# Designing a minibinder against ribosomal protein uL18

The target is bacterial uL18, a protein of the large ribosomal subunit that binds 5S ribosomal RNA. The site lies mostly on its helices, where hydrophobic side chains sit among lysines and acidic residues.

Target sequence: MPATSSRQLRHRRLRKKVSGTAERPRLAIHFSGHHITAQVIDDHTGLTLASVHTTEEQFRKEKESRPNVVTSIKVGKLIAERGLAKKIKKIVFDRGGFNYHGKVKALADAARAAGFEF

Starting minibinder, 76 residues: QEYLDVKIKVEDGEEYILFFRKRKEDGKEYYAANILYDIKNEEIVKFKGAKVYFTEKEMIEETKKYIKENRKKLYQ

Folding the sequences together gives this model.
């Protein structure tokens, strides 16, 4: 079935480079101007198996919920904890086009320290 | 429960962020720490095993001691 839109084509290209399975789901990261979202996704089923979003109450109690290094470490630790609680240990890291330095690296390193393998 | 952080200054230009949780069991609070972030070098300093403390002061003091005792290994 041919791709009929540029959105569908970009989606297919991204999945060819980074794709998750039930055994090794994709850890997808997004940094907005105000928040961080992390998701563990089984791309074969389309299900999000675990997620963290910095709009959650625990980040509102923190003085800073903005997408900085401190918050990135907290998100990385938390997404790994939530994934491990669902018996997910091996993941494929998808930085979503963000460069692997600063806060992206900090998030990934925290997830590894918390027990994710990738 | 609550995932917290505190800055730890060992010496001028040597600062870390310790990430911990404050927990409560049987009416008593304790602190569980397992991630230390080196600000200057932008690296996670991995603890071997979770560390438990009964006061924030104890946690900070013992973390400073850990850093001083393990400086060479922190960057291997």
């Amino acid at each position: 079935m041919p791709a009929t839109s540029s959105r569908q084509l970009r989606h297919r290209r991204l999945r060819k480079k980074v794709s998750g399975t039930a055994e090794r789901p994709r850890l997808a990261i997004h940094f907005s101007g105000h928040h961080i979202t992390a998701q563990v996704i089984d791309d074969h089923t389309g299900l999000t198996l675990a997620s963290v979003h910095t709009t959650e109450e625990q980040f509102r109690k923190e003085k800073e919920s903005r997408p900085n290094v401190v918050t990135s470490i907290k998100v990385g630790k938390l997404i790994a904890e939530r994934g491990l609680a669902k018996k997910i240990k091996k993941i494929v890291f998808d930085r979503g086009g963000f460069n692997y330095h600063g806060k992206v690296k900090a998030l990934a390193d925290a997830a590894r320290a918390a027990g994710f393998e990738f | 429960q609550e995932y917290l952080d505190v800055k730890i200054k060992v010496e001028d230009g040597e600062e870390y962020i310790l990430f911990f949780r404050k927990r409560k069991e049987d009416g008593k609070e304790y602190y569980a720490a397992n991630i230390l972030y080196d600000i200057k070098n932008e690296e996670i300093v991995k603890f071997k095993g979770a560390k438990v403390y009964f006061t924030e002061k104890e946690m900070i003091e013992e973390t400073k001691k850990y850093i001083k005792e393990n400086r060479k290994k922190l960057y291997q």

The binder meets these helices mainly with four strands. Its Phe19, Ile35 and Tyr37 cover a patch around target Val69, Val70 and Ile73, while its Asp5, Arg21 and Glu43 form salt bridges. All structures and binding effects here come from computation, and none has been measured. Each variant is made from the baseline, the best design so far.

## 1. Leu4Ala and Tyr37Ile

Against the baseline, the Leu4Ala and Tyr37Ile variant is predicted to bind far more weakly. Binder Leu4, on the first strand, only grazes target Lys74, whereas Tyr37, on the third, rests against target Val69 and Ile73. The model cannot place the variant reliably. Losing the aromatic ring is a plausible cause, but the two mutations cannot be separated here.

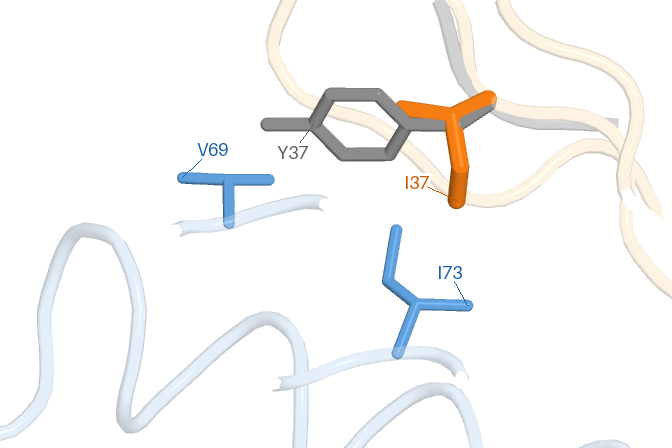
Tyr37Ile overlaid on the baseline pose near target Val69 and Ile73, with the old side chain gray, the new one orange and target residues blue. In every panel, a dashed line is a polar contact in that particular model; only those that persist from model to model count as bonds in the text.

## 2. Glu42Tyr and Glu43Trp

With Glu42Tyr and Glu43Trp in place, predicted binding falls sharply. Both glutamates reach target Lys105 from the binder's fourth strand, Glu42 through a backbone hydrogen bond and Glu43 through a salt bridge. Aromatic rings add bulk and cannot pair charges, which may be why no convincing complex emerges.

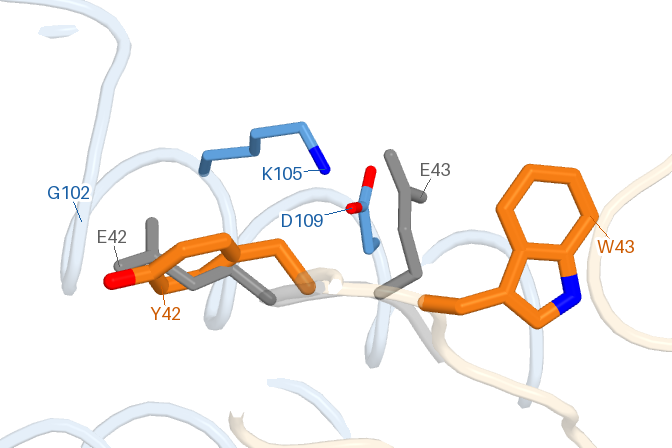
Glu42Tyr and Glu43Trp overlaid on the baseline pose, with target Gly102, Lys105 and Asp109.

## 3. Arg21Lys and Ile44Phe

For this binder, Arg21Lys with Ile44Phe is predicted to hinder binding severely. Arg21, on the second strand, pairs with target Glu81, and Ile44, on the fourth, lies against target Asp109. The variant's placement is uncertain. Either lysine's shorter reach or phenylalanine's bulk could be responsible.

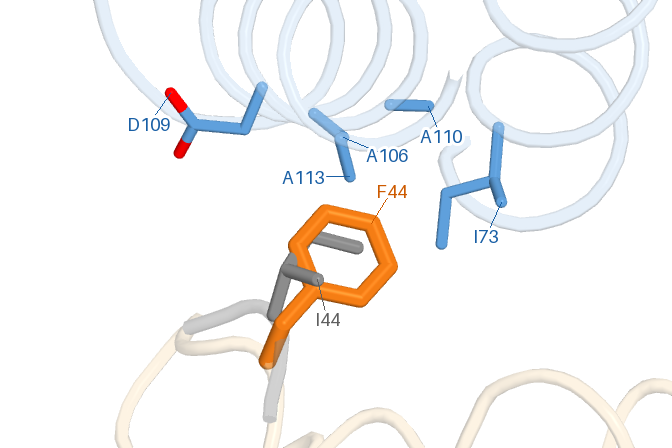
Ile44Phe among target Ile73, Ala106, Asp109, Ala110 and Ala113.

## 4. Ile44Tyr

Our model estimates that Ile44Tyr greatly diminishes binding. Replacing just the isoleucine beside target Asp109 leaves no dependable bound structure. This suggests that the spot is unsuited to an aromatic ring, which could also account for the previous result.

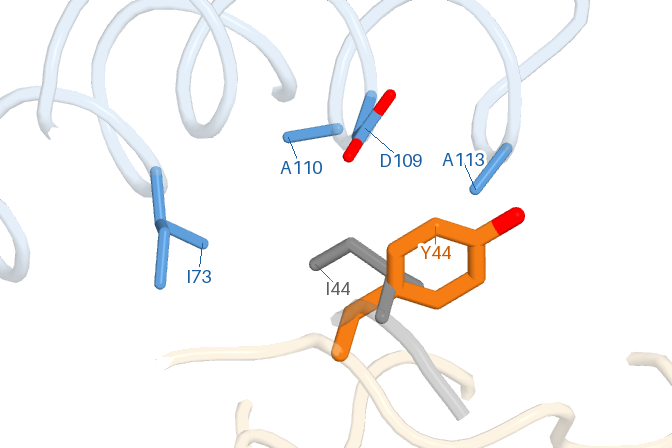
Ile44Tyr beside target Ile73, Asp109, Ala110 and Ala113.

## 5. Leu4Tyr and Asp5Arg

The Leu4Tyr and Asp5Arg variant is expected to bind much more weakly than the baseline. Binder Leu4 is peripheral, but Asp5 sits against target Val70 and forms a salt bridge with target Lys74. Arginine would put a positive charge next to that lysine. Repulsion is a likely explanation, although the new arrangement is unresolved and the tyrosine may contribute.

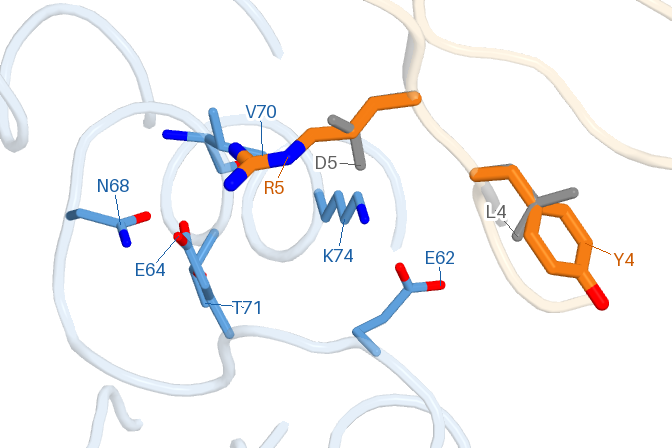
Asp5Arg and Leu4Tyr overlaid on the baseline pose, near target residues including Glu64, Val70 and Lys74.

## 6. Tyr37Ile and Glu43Met

Once Tyr37Ile and Glu43Met are in, computed binding drops steeply. The binder gives up both the ring on target Val69 and Ile73 and the charge that pairs with target Lys105, and it no longer docks with any certainty. Tyr37Ile has now appeared in two large losses, though never alone.

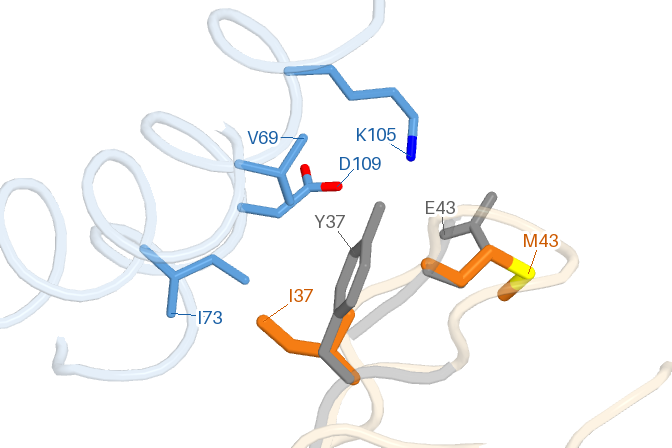
Tyr37Ile and Glu43Met overlaid on the baseline pose, with target Val69, Ile73, Lys105 and Asp109.

## 7. Asn34Gln and Glu42Lys

Asn34Gln with Glu42Lys is predicted to be roughly neutral for binding. On the binder's third strand, glutamine brushes target Lys77 just as asparagine does. Position 42 keeps its backbone hydrogen bond to target Lys105 despite the reversed charge.

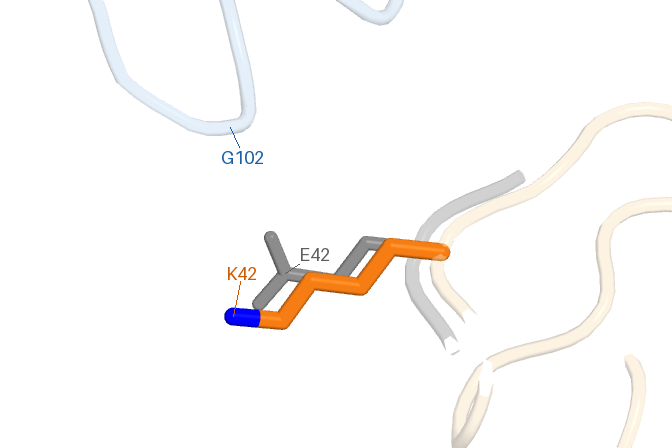
Glu42Lys next to target Gly102.

## 8. Glu42Lys

Our model estimates that Glu42Lys alone leaves binding about the same. The hydrogen bond to target Lys105 again survives, presumably because a backbone contact depends little on side-chain charge. The starting design remains the baseline.

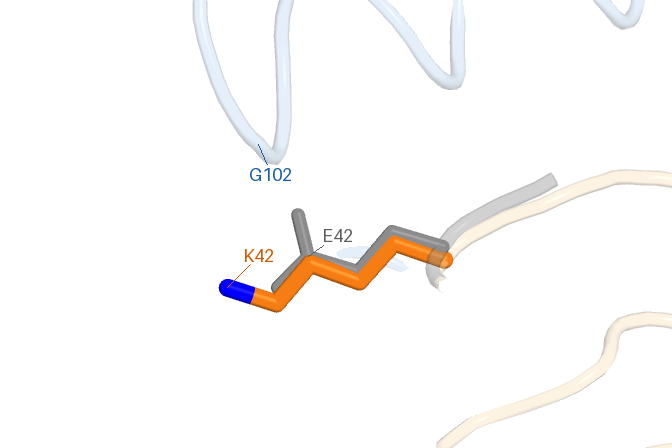
The single Glu42Lys mutation, with target Gly102.

## 9. Glu2Arg and Ile35Met

Compared with the baseline, the Glu2Arg and Ile35Met variant is predicted to bind tighter. Binder Glu2, in a loop, has no lasting contact, but arginine reaches target Gln58 and forms a salt bridge with target Glu64. On the third strand, methionine keeps isoleucine's contact with target Lys77 and trades target Ile73 for Ala110.

The new charge pair and the longer, flexible methionine could each help. Both mutations are carried forward.

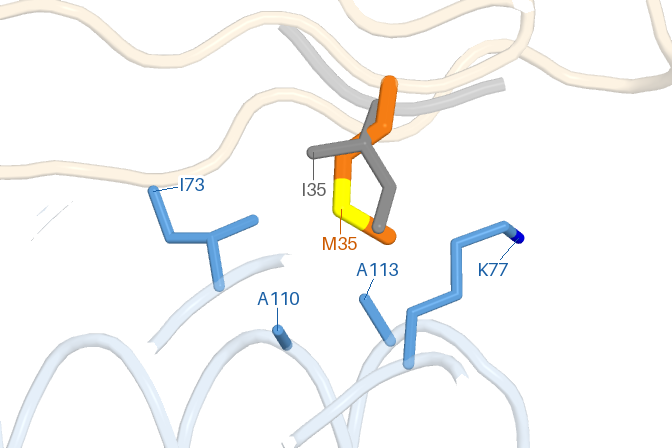
Ile35Met among target Ile73, Lys77, Ala110 and Ala113.

## 10. Ile44Asp

With Ile44Asp in place, modelled binding plunges. In the new baseline, binder Ile44 touches target Ile73 as well as Asp109. Aspartate would set a negative charge beside a hydrophobic residue and another acid, which probably explains the lack of a trustworthy complex.

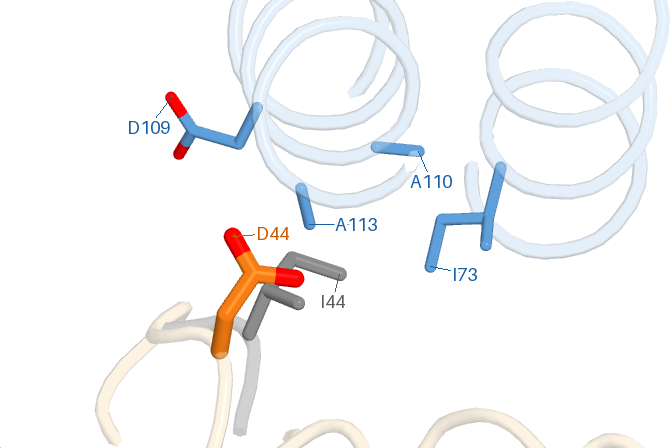
Ile44Asp overlaid on the baseline pose, with target Ile73, Asp109, Ala110 and Ala113.

## 11. Met35Val

For this binder, Met35Val is expected to hinder binding. Valine still meets target Lys77 but loses target Ala110. Its short, branched side chain seems unable to span the same distance, so methionine stays.

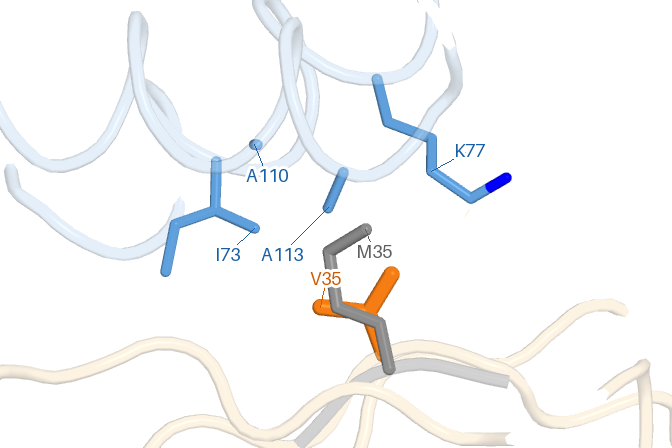
Met35Val with target Ile73, Lys77, Ala110 and Ala113.

## 12. Lys46Arg

By our model's estimate, Lys46Arg makes little difference to binding. The binder's loop lysine leans on target Ala113. Arginine keeps that contact and adds a hydrogen bond to the alanine's backbone, and binder Met35 now touches the same alanine. These extra contacts bring no clear benefit, and the mutation is not kept.

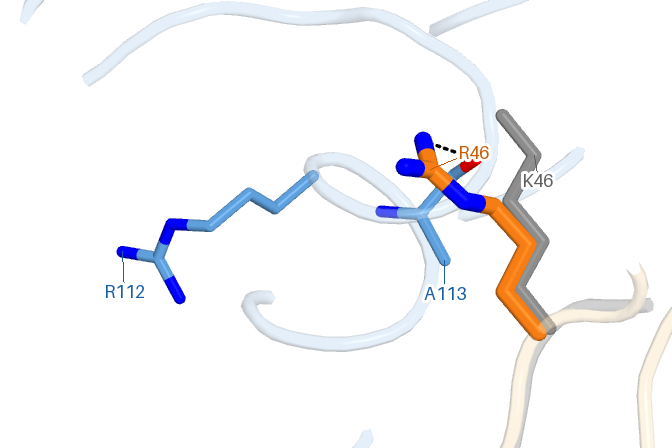
Lys46Arg beside target Arg112 and Ala113.

## 13. Phe19Ser and Arg21Met

Set against the baseline, the Phe19Ser and Arg21Met variant has far weaker predicted binding. Binder Phe19, on the second strand, spreads over target Val70, Ile73 and Lys74, while Arg21 pairs with target Glu81. The variant has no well-defined placement. Both changes could matter, since serine is small and polar and methionine is uncharged.

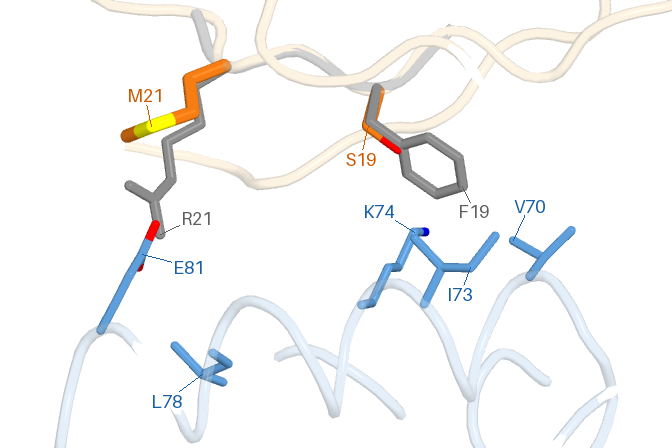
Phe19Ser and Arg21Met overlaid on the baseline pose, with target Val70, Ile73, Lys74, Leu78 and Glu81.

## 14. Tyr37Trp and Lys46Pro

With Tyr37Trp and Lys46Pro, predicted binding falls. Tryptophan retains target Val69 and Ile73 and adds Ala106, but proline lets go of target Ala113. Elsewhere, binder Tyr3 loses its hydrogen bond and packing with target Glu81, and binder Glu43 loses its salt bridge to target Lys105. The larger ring or the rigid proline may shift how the binder sits.

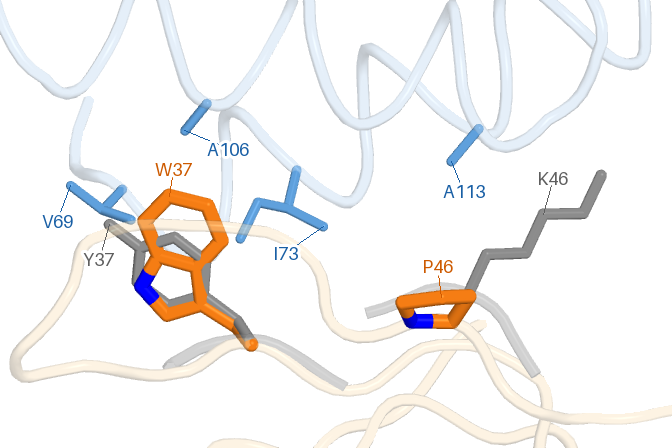
Tyr37Trp and Lys46Pro with target Val69, Ile73, Ala106 and Ala113.

## 15. Asn34Phe

Asn34Phe is predicted to help binding. Where asparagine hardly reaches target Lys77, phenylalanine lies against it, probably using the hydrocarbon stretch below the lysine's charged tip. The gain comes even though binder Arg21 is now near that positive charge and binder Tyr3 stops packing against target Glu81. Phe34 joins the baseline.

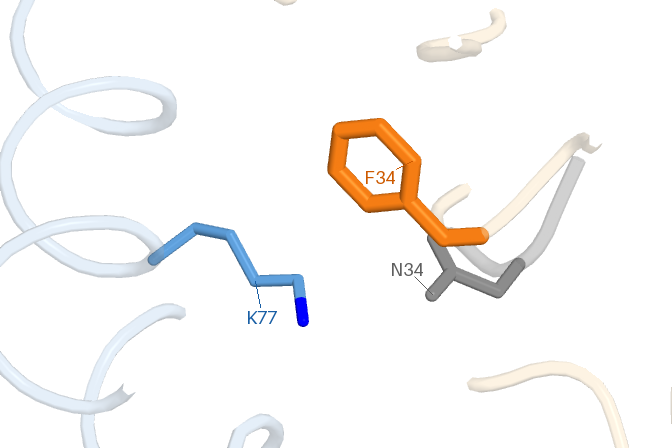
Asn34Phe beside target Lys77.

## 16. Tyr37Leu

Our model estimates that Tyr37Leu cuts binding drastically. Replacing only the ring that covers target Val69 and Ile73 leaves the binder without a credible position. Leucine is hydrophobic too, so tyrosine's reach or flat shape probably matters, in line with both variants containing Tyr37Ile.

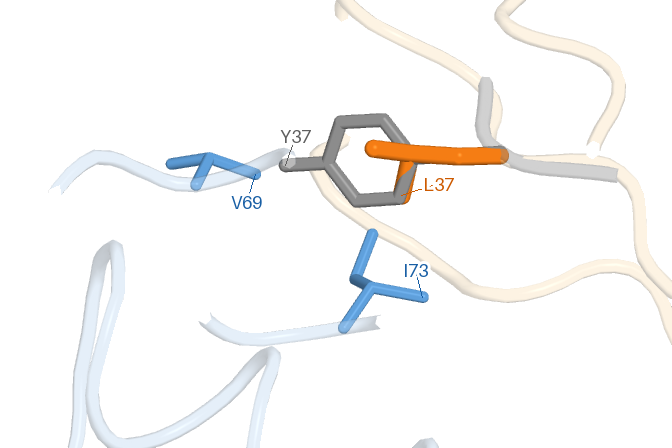
Tyr37Leu overlaid on the baseline pose, with target Val69 and Ile73.

## 17. Phe19Asn

The Phe19Asn variant is predicted to bind far less tightly than the baseline. A small polar amide replaces the ring over target Val70, Ile73 and Lys74, and the complex becomes uncertain. Binder Arg21 is intact this time, so losing this hydrophobic cover appears sufficient for a large loss.

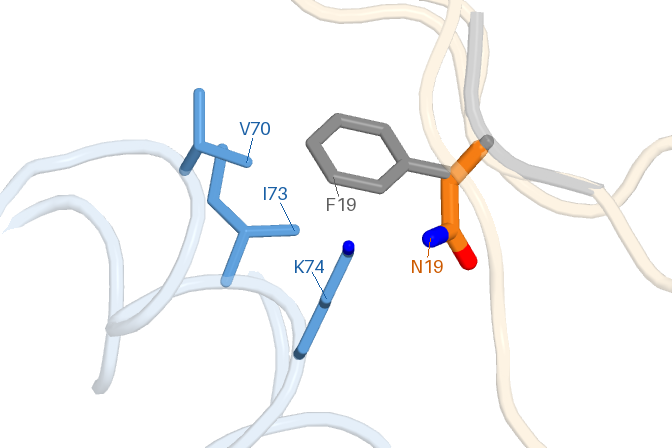
Phe19Asn overlaid on the baseline pose, with target Val70, Ile73 and Lys74.

## 18. Tyr3Ile

With Tyr3Ile in place, predicted binding rises. In this binder loop, isoleucine preserves the backbone hydrogen bond to target Lys74 and the packing against target Lys74 and Lys77. It gives up tyrosine's contact with target Leu78 and hydrogen bond to target Glu81, while binder Met35 leaves target Lys77. The contacts do not explain the gain. The mutation is kept.

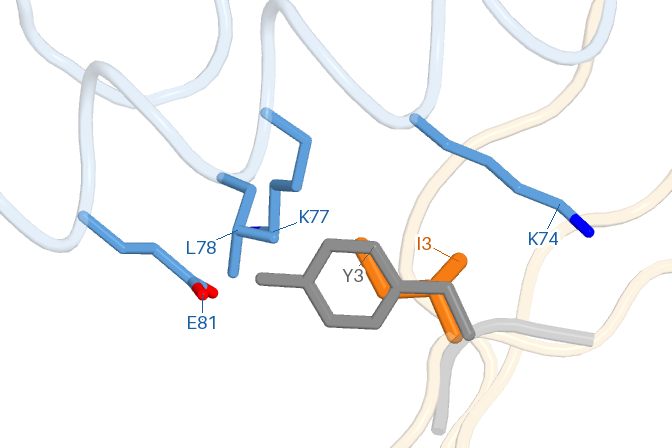
Tyr3Ile with target Lys74, Lys77, Leu78 and Glu81.

## What uL18 wants from a binder

The best design combines Glu2Arg, Tyr3Ile, Asn34Phe and Ile35Met. It has a confidently modelled interface and is predicted to bind far better than the start.

Final sequence: QRILDVKIKVEDGEEYILFFRKRKEDGKEYYAAFMLYDIKNEEIVKFKGAKVYFTEKEMIEETKKYIKENRKKLYQ

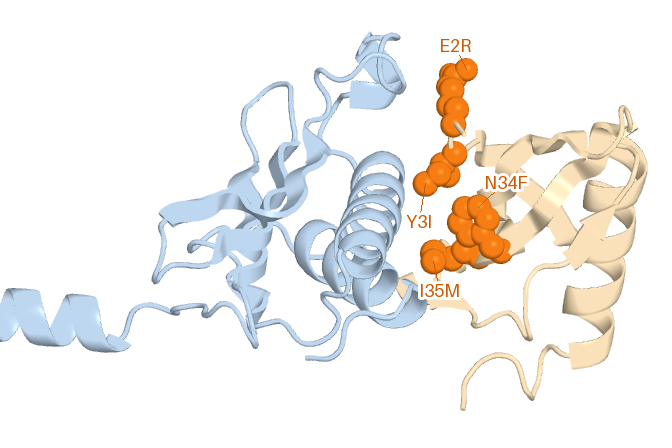
The final complex, with the target pale blue, the binder pale orange and the side chains changed by Glu2Arg, Tyr3Ile, Asn34Phe and Ile35Met as orange spheres.

The predictions favor a hydrophobic center with specific shapes: aromatic Phe19 and Tyr37 over target Val69, Val70 and Ile73, and aliphatic Ile44 against target Ile73, Asp109 and Ala110. Around it, they favor methionine over valine at binder position 35, reaching target Ala110, and nonpolar side chains along the target's lysines, with binder Ile3 on Lys74 and Lys77 and binder Phe34 on Lys77.

The favored design also pairs binder Arg2, Asp5, Arg21 and Glu43 with target Glu64, Lys74, Glu81 and Lys105, respectively, though no variant tests any of these alone. Binder position 42 accepts either charge, and position 46 takes lysine or arginine.

The predictions argue against small polar residues at binder position 19, branched aliphatic residues at 37, and rings or acids at 44. More tentatively, they discourage removing or reversing the charges that form the salt bridges.